The target is a DUF503 domain-containing protein from an unclassified member of Candidatus Omnitrophota, and the sequence shown may be one domain of it. The site, formed by strands and a neighboring helix, is addressed by a 93-residue minibinder.

Target sequence: MIVGVLHVDLHLPFAQSLKDKRSVLKSLKDQLHNRFHIAVAEDDANVKWQRAALGIAALGGDRVTVERCFQQIVEWLDTNRFIELIRVEQEWR

Starting binder: MRKRLSFTIALSLSDEEMAEVRRRVPAEVVKTGKIYYLELSKEQAKKLIEVLKEMLERLEKAGSDSEEHKRALERVRKALRKAQNILEDFEAQ

This is the structural model for those sequences.
Amino acid sequence: MIVGVLHVDLHLPFAQSLKDKRSVLKSLKDQLHNRFHIAVAEDDANVKWQRAALGIAALGGDRVTVERCFQQIVEWLDTNRFIELIRVEQEWR
Amino acid sequence: MRKRLSFTIALSLSDEEMAEVRRRVPAEVVKTGKIYYLELSKEQAKKLIEVLKEMLERLEKAGSDSEEHKRALERVRKALRKAQNILEDFEAQ
């Protein structure tokens, strides 16, 4: 059993307020939960409303399975029109 | 906390666009699925920005209205925004 965490850093080019950021992130988290078998949380509070960080945890039988899940998530995030995936980092538990 | 010496950017450039980047930016590159992952130092992020600006200028001068041209413009503009955010992160730490 393997647990992986995908750390993603996002740009929110259309956010004009903290309220906009919260709305975009709530929708994004809901969509992630609906499409993938994962847990997602916002990392520490960011002062910029056009920047956000998420931690996405996945459980799998082996690392290849979790890596495949993370790749599917990254590709899906890349298609979202309200966010831009800037950088990623994998962490393994 | 200690300064990060590198960040991993996620780029959705075409294979030909990425080939030009690889010729001019000496960074480690891994492709998984449709996404190119580059591990960038601060100096490599600056070089990436320079290369992407040059590519964008050439695309804008070409002035085609084809769908392929529009998609190339979008890919390169997005990559440039991501690289600029990475450099900003280096400078803020």

The target's helix contributes Gln71, Val74, Glu75 and Asp78 to the site, and its strands contribute Asp9, His11, Arg51 and the stretch from Glu84 to Glu89. All structures and outcomes here are computed, and none is measured. Each trial makes replacements in the best design so far and is compared with it.

Does the K34Y+K78D variant lose affinity for the target?

Prediction: Yes, a great deal is lost. In the starting binder, the loop backbone at Lys34 hydrogen-bonds to target Glu75, while Lys78 in helix 3 reaches the backbone of target Asp78 and rests against Glu84. The variant has no reliable modelled placement. Removing two positive charges and adding a negative one near these acids may be unfavorable, but neither replacement can be singled out.

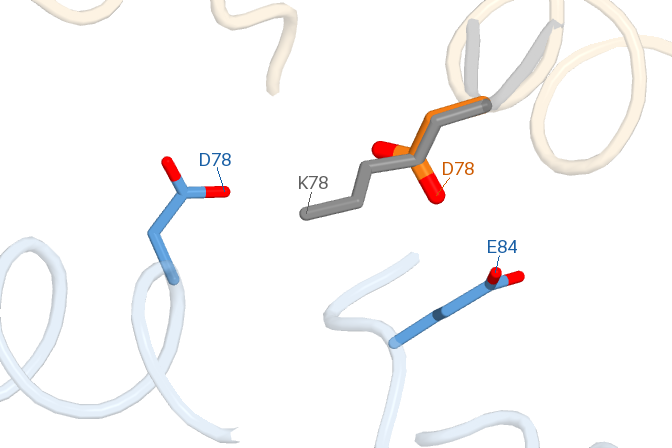
K78D, with the variant laid onto the earlier pose, beside target Asp78 and Glu84; close-ups show the old side chain gray, the new one orange and target residues blue. Only one of the repeated predictions is pictured each time, with dashes for its possible hydrogen bonds; only those that persist from model to model count as bonds in the text.

Does Y37T+E88T reduce the binder's affinity?

Prediction: Yes, affinity seems to fall sharply. Binder Tyr37, in strand 3, hydrogen-bonds to target Gln71 and covers Val74 and Val88, while binder Glu88 forms a salt bridge with target Lys48. Threonine is probably too short for either job, though the variant's pose is too uncertain to show which loss matters.

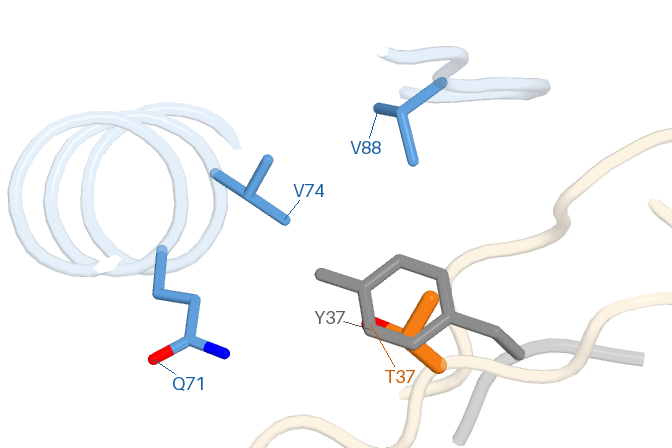
Y37T with target Gln71, Val74 and Val88.

What is the impact of F7Q on binding strength?

Prediction: Binding strength decreases. Binder Phe7, in strand 1, lies against target Arg87. Glutamine keeps that contact and adds a hydrogen bond, but the backbone bond between binder Thr8 and target Val88 disappears. The aromatic ring may support the strand pairing better.

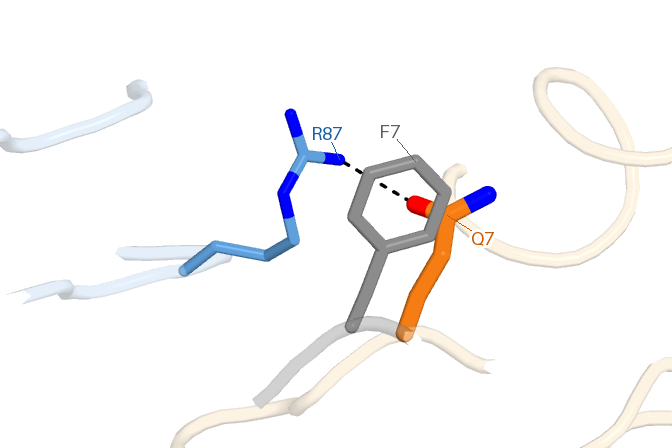
F7Q with target Arg87.

Does the T32R variant lose affinity?

Prediction: No, it gains affinity, and T32R is carried forward. At this position in binder strand 2, both residues touch target Gln71 and hydrogen-bond to it through their backbone. The contacts do not explain the gain, although a positive charge may suit the acidic target helix.

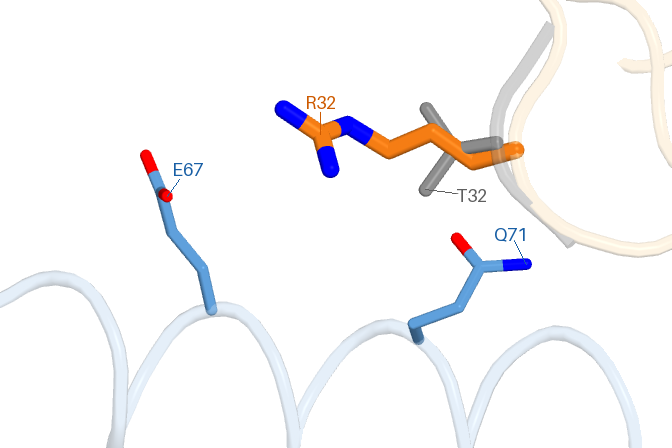
T32R with target Glu67 and Gln71.

Does D89G reduce affinity?

Prediction: Yes, it seems to drop steeply. Binder Asp89, in helix 3, forms salt bridges with target Arg51 and Arg87, despite lying near the like-charged Asp9. Glycine makes no lasting contact. Binder Glu88 picks up a bridge to Arg51, apparently an inadequate substitute.

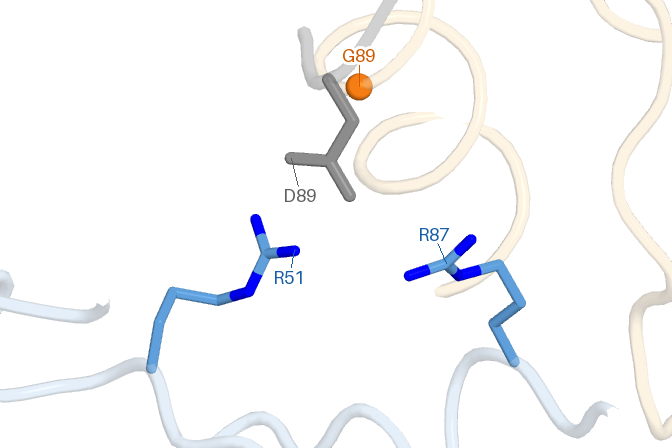
D89G with target Arg51 and Arg87.

How does R32F+R81S affect binding strength?

Prediction: Binding strength decreases greatly. Binder Arg32 had contacted target Gln71, and Arg81 in helix 3 had paired with target Glu84. The variant finds no convincing pose. Losing two positive charges near target acids could be responsible, but their effects cannot be separated.

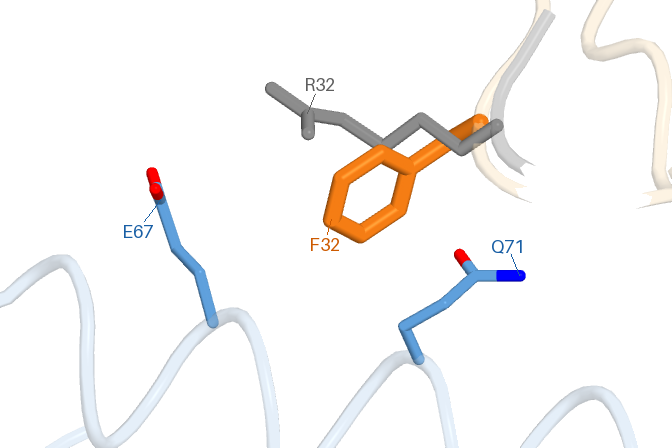
R32F with target Glu67 and Gln71.

Does the I9Y variant lose affinity?

Prediction: Yes, affinity is lost. Binder Ile9, in strand 1, only grazes target Ile86 and Arg87. Tyrosine leans on Arg87, and binder Leu5 gains contacts with target Gln90 and Trp92. However, binder Arg32 and Ile86 lose their packing against Gln71 and Arg87 respectively, and binder Arg2 approaches the like-charged target Arg93. The bulky ring may shift the whole fit.

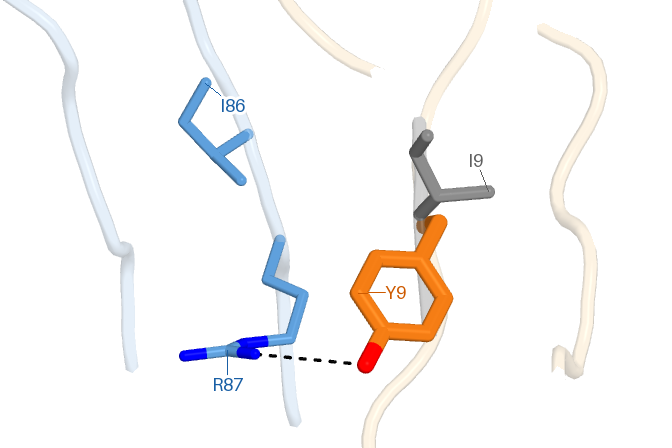
I9Y with target Ile86 and Arg87.

Does K34I reduce affinity?

Prediction: Yes, it seems to decrease. Binder Lys34 by now only brushes target Glu75. Isoleucine sits against Glu75 and makes a backbone hydrogen bond to it, but binder Arg32 and Ile35 lose their packing against Gln71 and Val74. The closer local contact may come at the neighbors' expense, and it also costs a positive charge beside an acid.

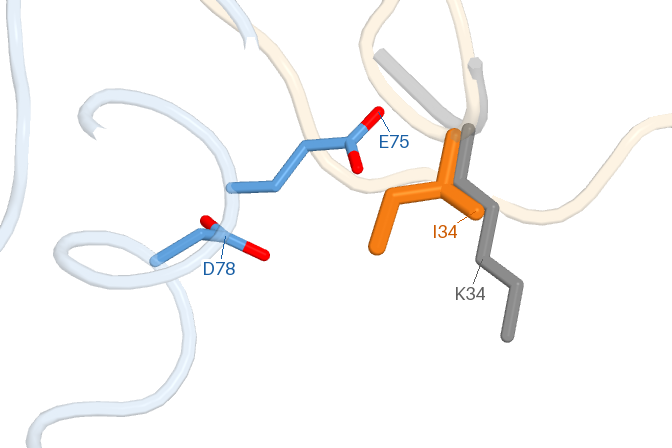
K34I with target Glu75 and Asp78.

What does A10G do to binding strength?

Prediction: Binding strength falls sharply. Binder Ala10, in strand 1, touches target Leu85 and pairs backbone to backbone with target Ile86. With glycine, no dependable pose emerges. Removing the methyl group probably sacrifices packing and makes the strand too flexible.

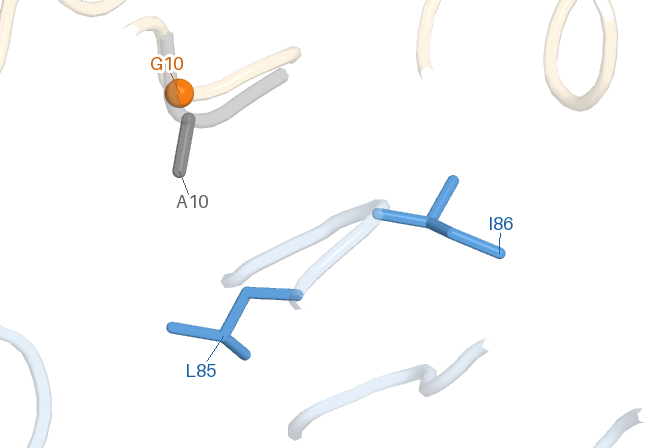
A10G with target Leu85 and Ile86.

Does the R32K+N85F variant lose affinity?

Prediction: No, it gains affinity, and both replacements are carried forward. Binder Lys32 retains arginine's charge and its contacts with target Gln71. In helix 3, Asn85 had hydrogen-bonded to target Arg51 and touched Ile86, whereas phenylalanine spreads across His11, Arg51 and Ile86. This broader packing may outweigh the lost hydrogen bond and a lost salt bridge between binder Lys82 and target Asp78, though neither replacement is tested alone.

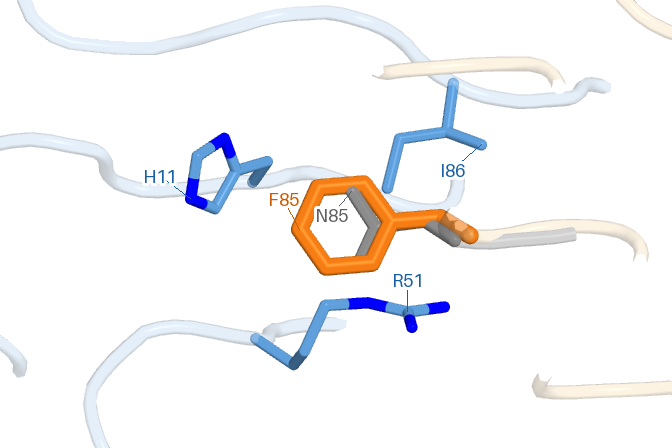
N85F with target His11, Arg51 and Ile86.

Does D89L reduce affinity?

Prediction: Yes, it seems to decrease greatly. Leucine resembles aspartate in shape but cannot form its salt bridges with target Arg51 and Arg87, and it scarcely reaches Asp9 and Arg87. The binder's Ile86 also loses contact with the target's Ile86. New links from binder Glu88 to Arg51 and from Thr8 to target Glu89 do not appear to compensate.

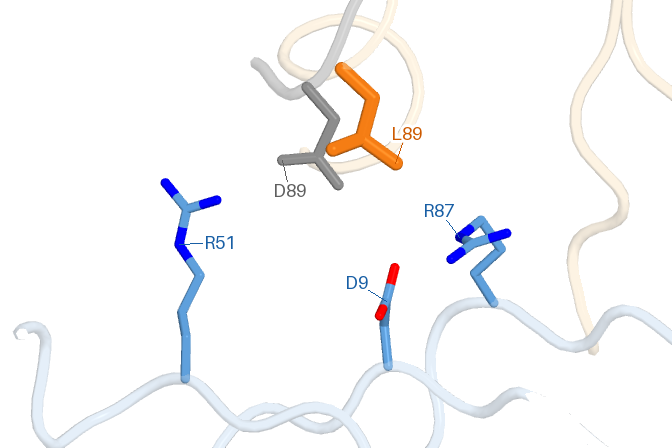
D89L with target Asp9, Arg51 and Arg87.

What is the impact of I86L on binding strength?

Prediction: Binding strength is essentially unaffected, and isoleucine stays. Binder Ile86, in helix 3, nestles against target Ile86 and Arg87, while leucine keeps only the Arg87 contact. A similar hydrophobic side chain seems sufficient.

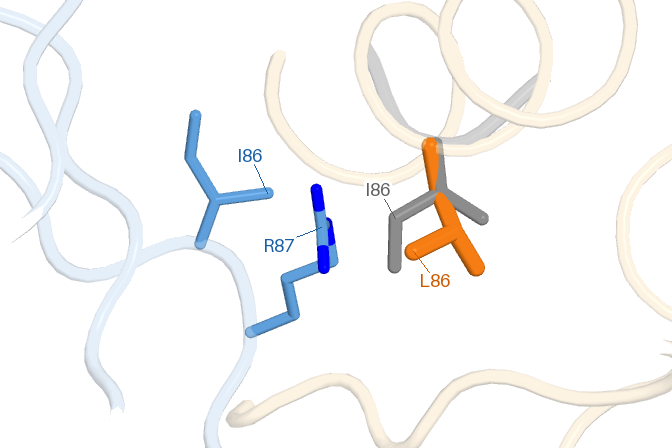
I86L with target Ile86 and Arg87.

Does the T8S+K34E variant lose affinity?

Prediction: Yes, affinity is lost. Binder Thr8 pairs with the backbone of target Val88, while serine only skims the stretch from Ile86 to Glu89. Binder Glu34, like lysine, hardly touches target Glu75, but brings a like charge near it. Weaker strand pairing, repulsion or both could account for the result.

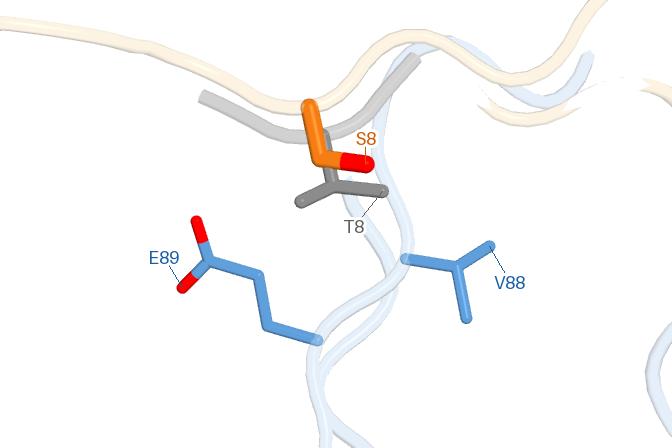
T8S with target Val88 and Glu89.

Does R81M reduce affinity?

Prediction: No, affinity seems steady, and the replacement is not kept. Binder Arg81 gives up its salt bridge with target Glu84, and methionine settles against His11. Binder Lys78 takes over the bridge, which may explain the tolerance.

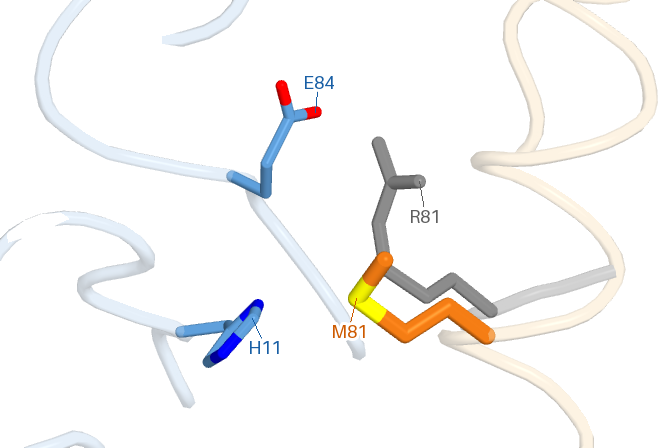
R81M with target His11 and Glu84.

How does S12T affect binding strength?

Prediction: Binding strength is about the same, and serine stays. Binder Ser12, in a loop, hydrogen-bonds to target Asp78, whereas threonine makes only glancing contact. That bond appears to contribute little.

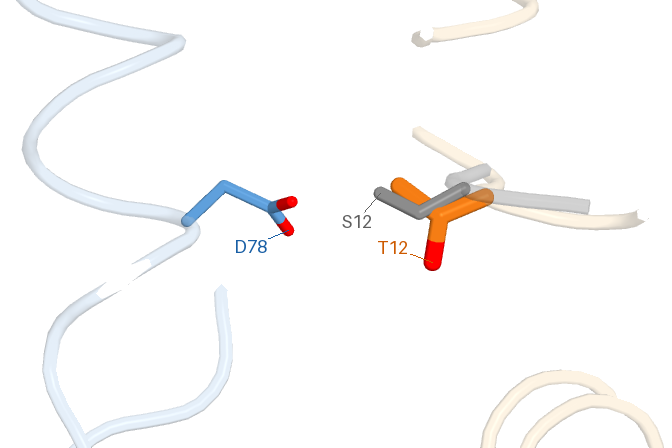
S12T with target Asp78.

Does the A10V variant lose affinity?

Prediction: No, it gains affinity, and A10V is carried forward. Valine keeps the binder's backbone bond to target Ile86 and extends its packing from Leu85 alone to Leu85, Ile86, Arg87 and Val88, although binder Lys78 loses touch with Glu84. Valine favors strands and probably fills space that alanine leaves open, consistent with glycine's poor showing.

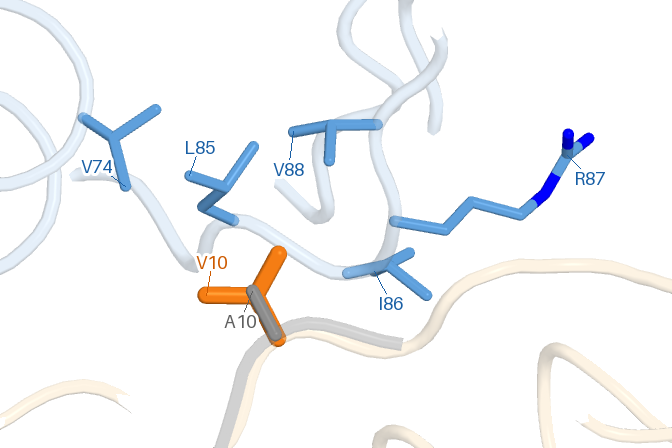
A10V with target Val74, Leu85, Ile86, Arg87 and Val88.

Does D89H reduce affinity?

Prediction: Yes, it seems to fall a long way. Histidine hydrogen-bonds to target Asp9 and Arg51, but both of the binder aspartate's salt bridges are gone. Despite added packing from binder Thr8, Lys78 and Arg81, polar contacts seem unable to replace the negative charge.

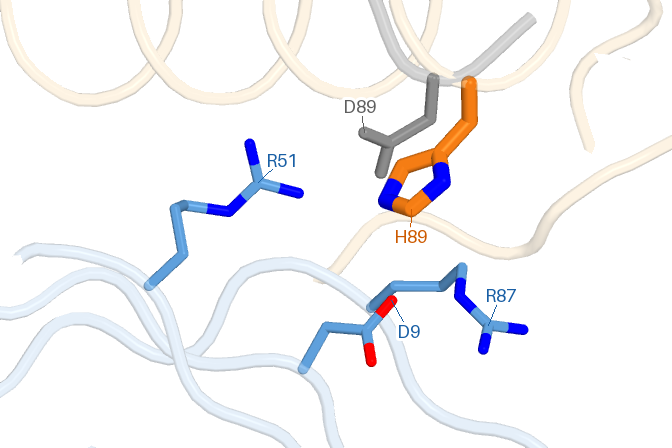
D89H with target Asp9, Arg51 and Arg87.

What does S12N+D89H do to binding strength?

Prediction: Binding strength decreases greatly. Binder Asn12 preserves serine's hydrogen bond to target Asp78, while His89 again trades the salt bridges for hydrogen bonds to Asp9 and Arg51. Since D89H alone causes a large loss, it is the likely cause here.

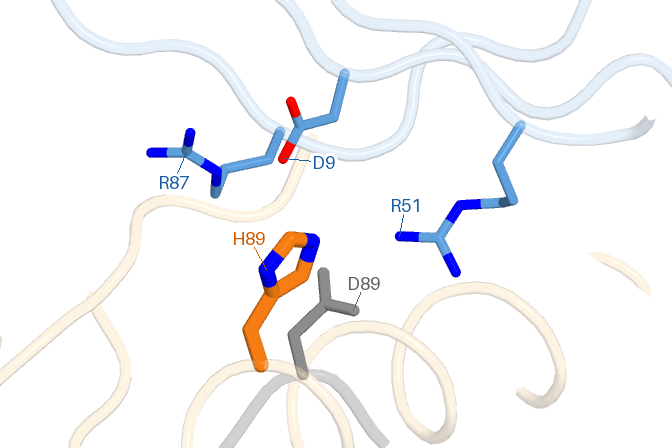
D89H, made alongside S12N, with target Asp9, Arg51 and Arg87.

Does the T8E+D89W variant lose affinity?

Prediction: Yes, much affinity is lost. Binder Glu8 lacks threonine's backbone bond to target Val88, and Trp89 rests against target Asp9 without bridging either arginine. The result fits the other replacements of Asp89, though T8E may contribute too.

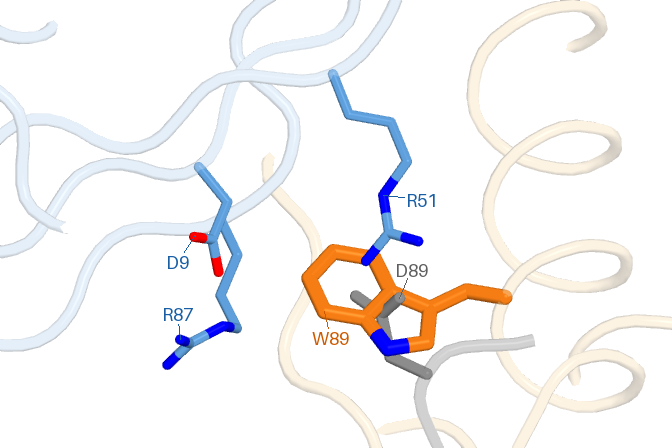
D89W with target Asp9, Arg51 and Arg87.

The best design overall carries A10V+T32K+N85F. It is predicted to bind far better than the starting design, with a confidently modelled interface.

Final binder: MRKRLSFTIVLSLSDEEMAEVRRRVPAEVVKKGKIYYLELSKEQAKKLIEVLKEMLERLEKAGSDSEEHKRALERVRKALRKAQFILEDFEAQ

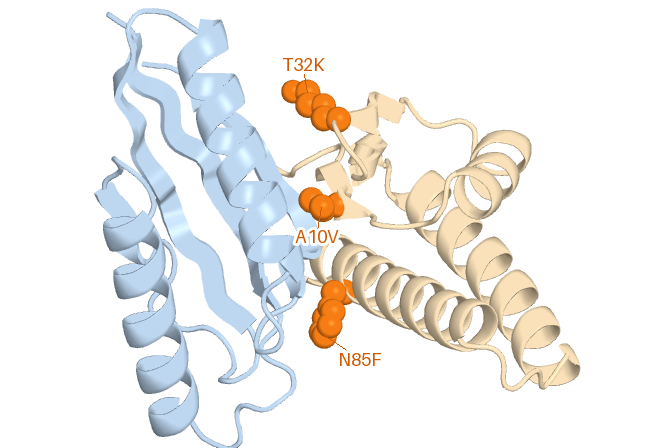
The final complex, with the target pale blue, the binder pale orange and the side chains that differ from the start as orange spheres.

For this target, the predictions favor a binder strand paired with the backbone of target Ile86 and Val88. On that strand they favor valine at position 10, with Phe7, Thr8 and Ile9 retained. In helix 3 they most clearly favor Asp89, whose negative charge meets target Arg51 and Arg87. Beside it, the best design has an aromatic ring at 85 and a hydrophobic side chain at 86.

Facing the target's helix, the favored binder has a long, positive side chain at 32, lysine at 34, and Tyr37 over target Val74 and Val88, although some of this evidence comes from paired replacements. Binder positions 12, 81 and 86 tolerate the single replacements tried. The predictions argue against removing the charge at 89, placing glycine at 10 or a bulky ring at 9, and gaining a local contact at the cost of strand pairing or neighboring packing.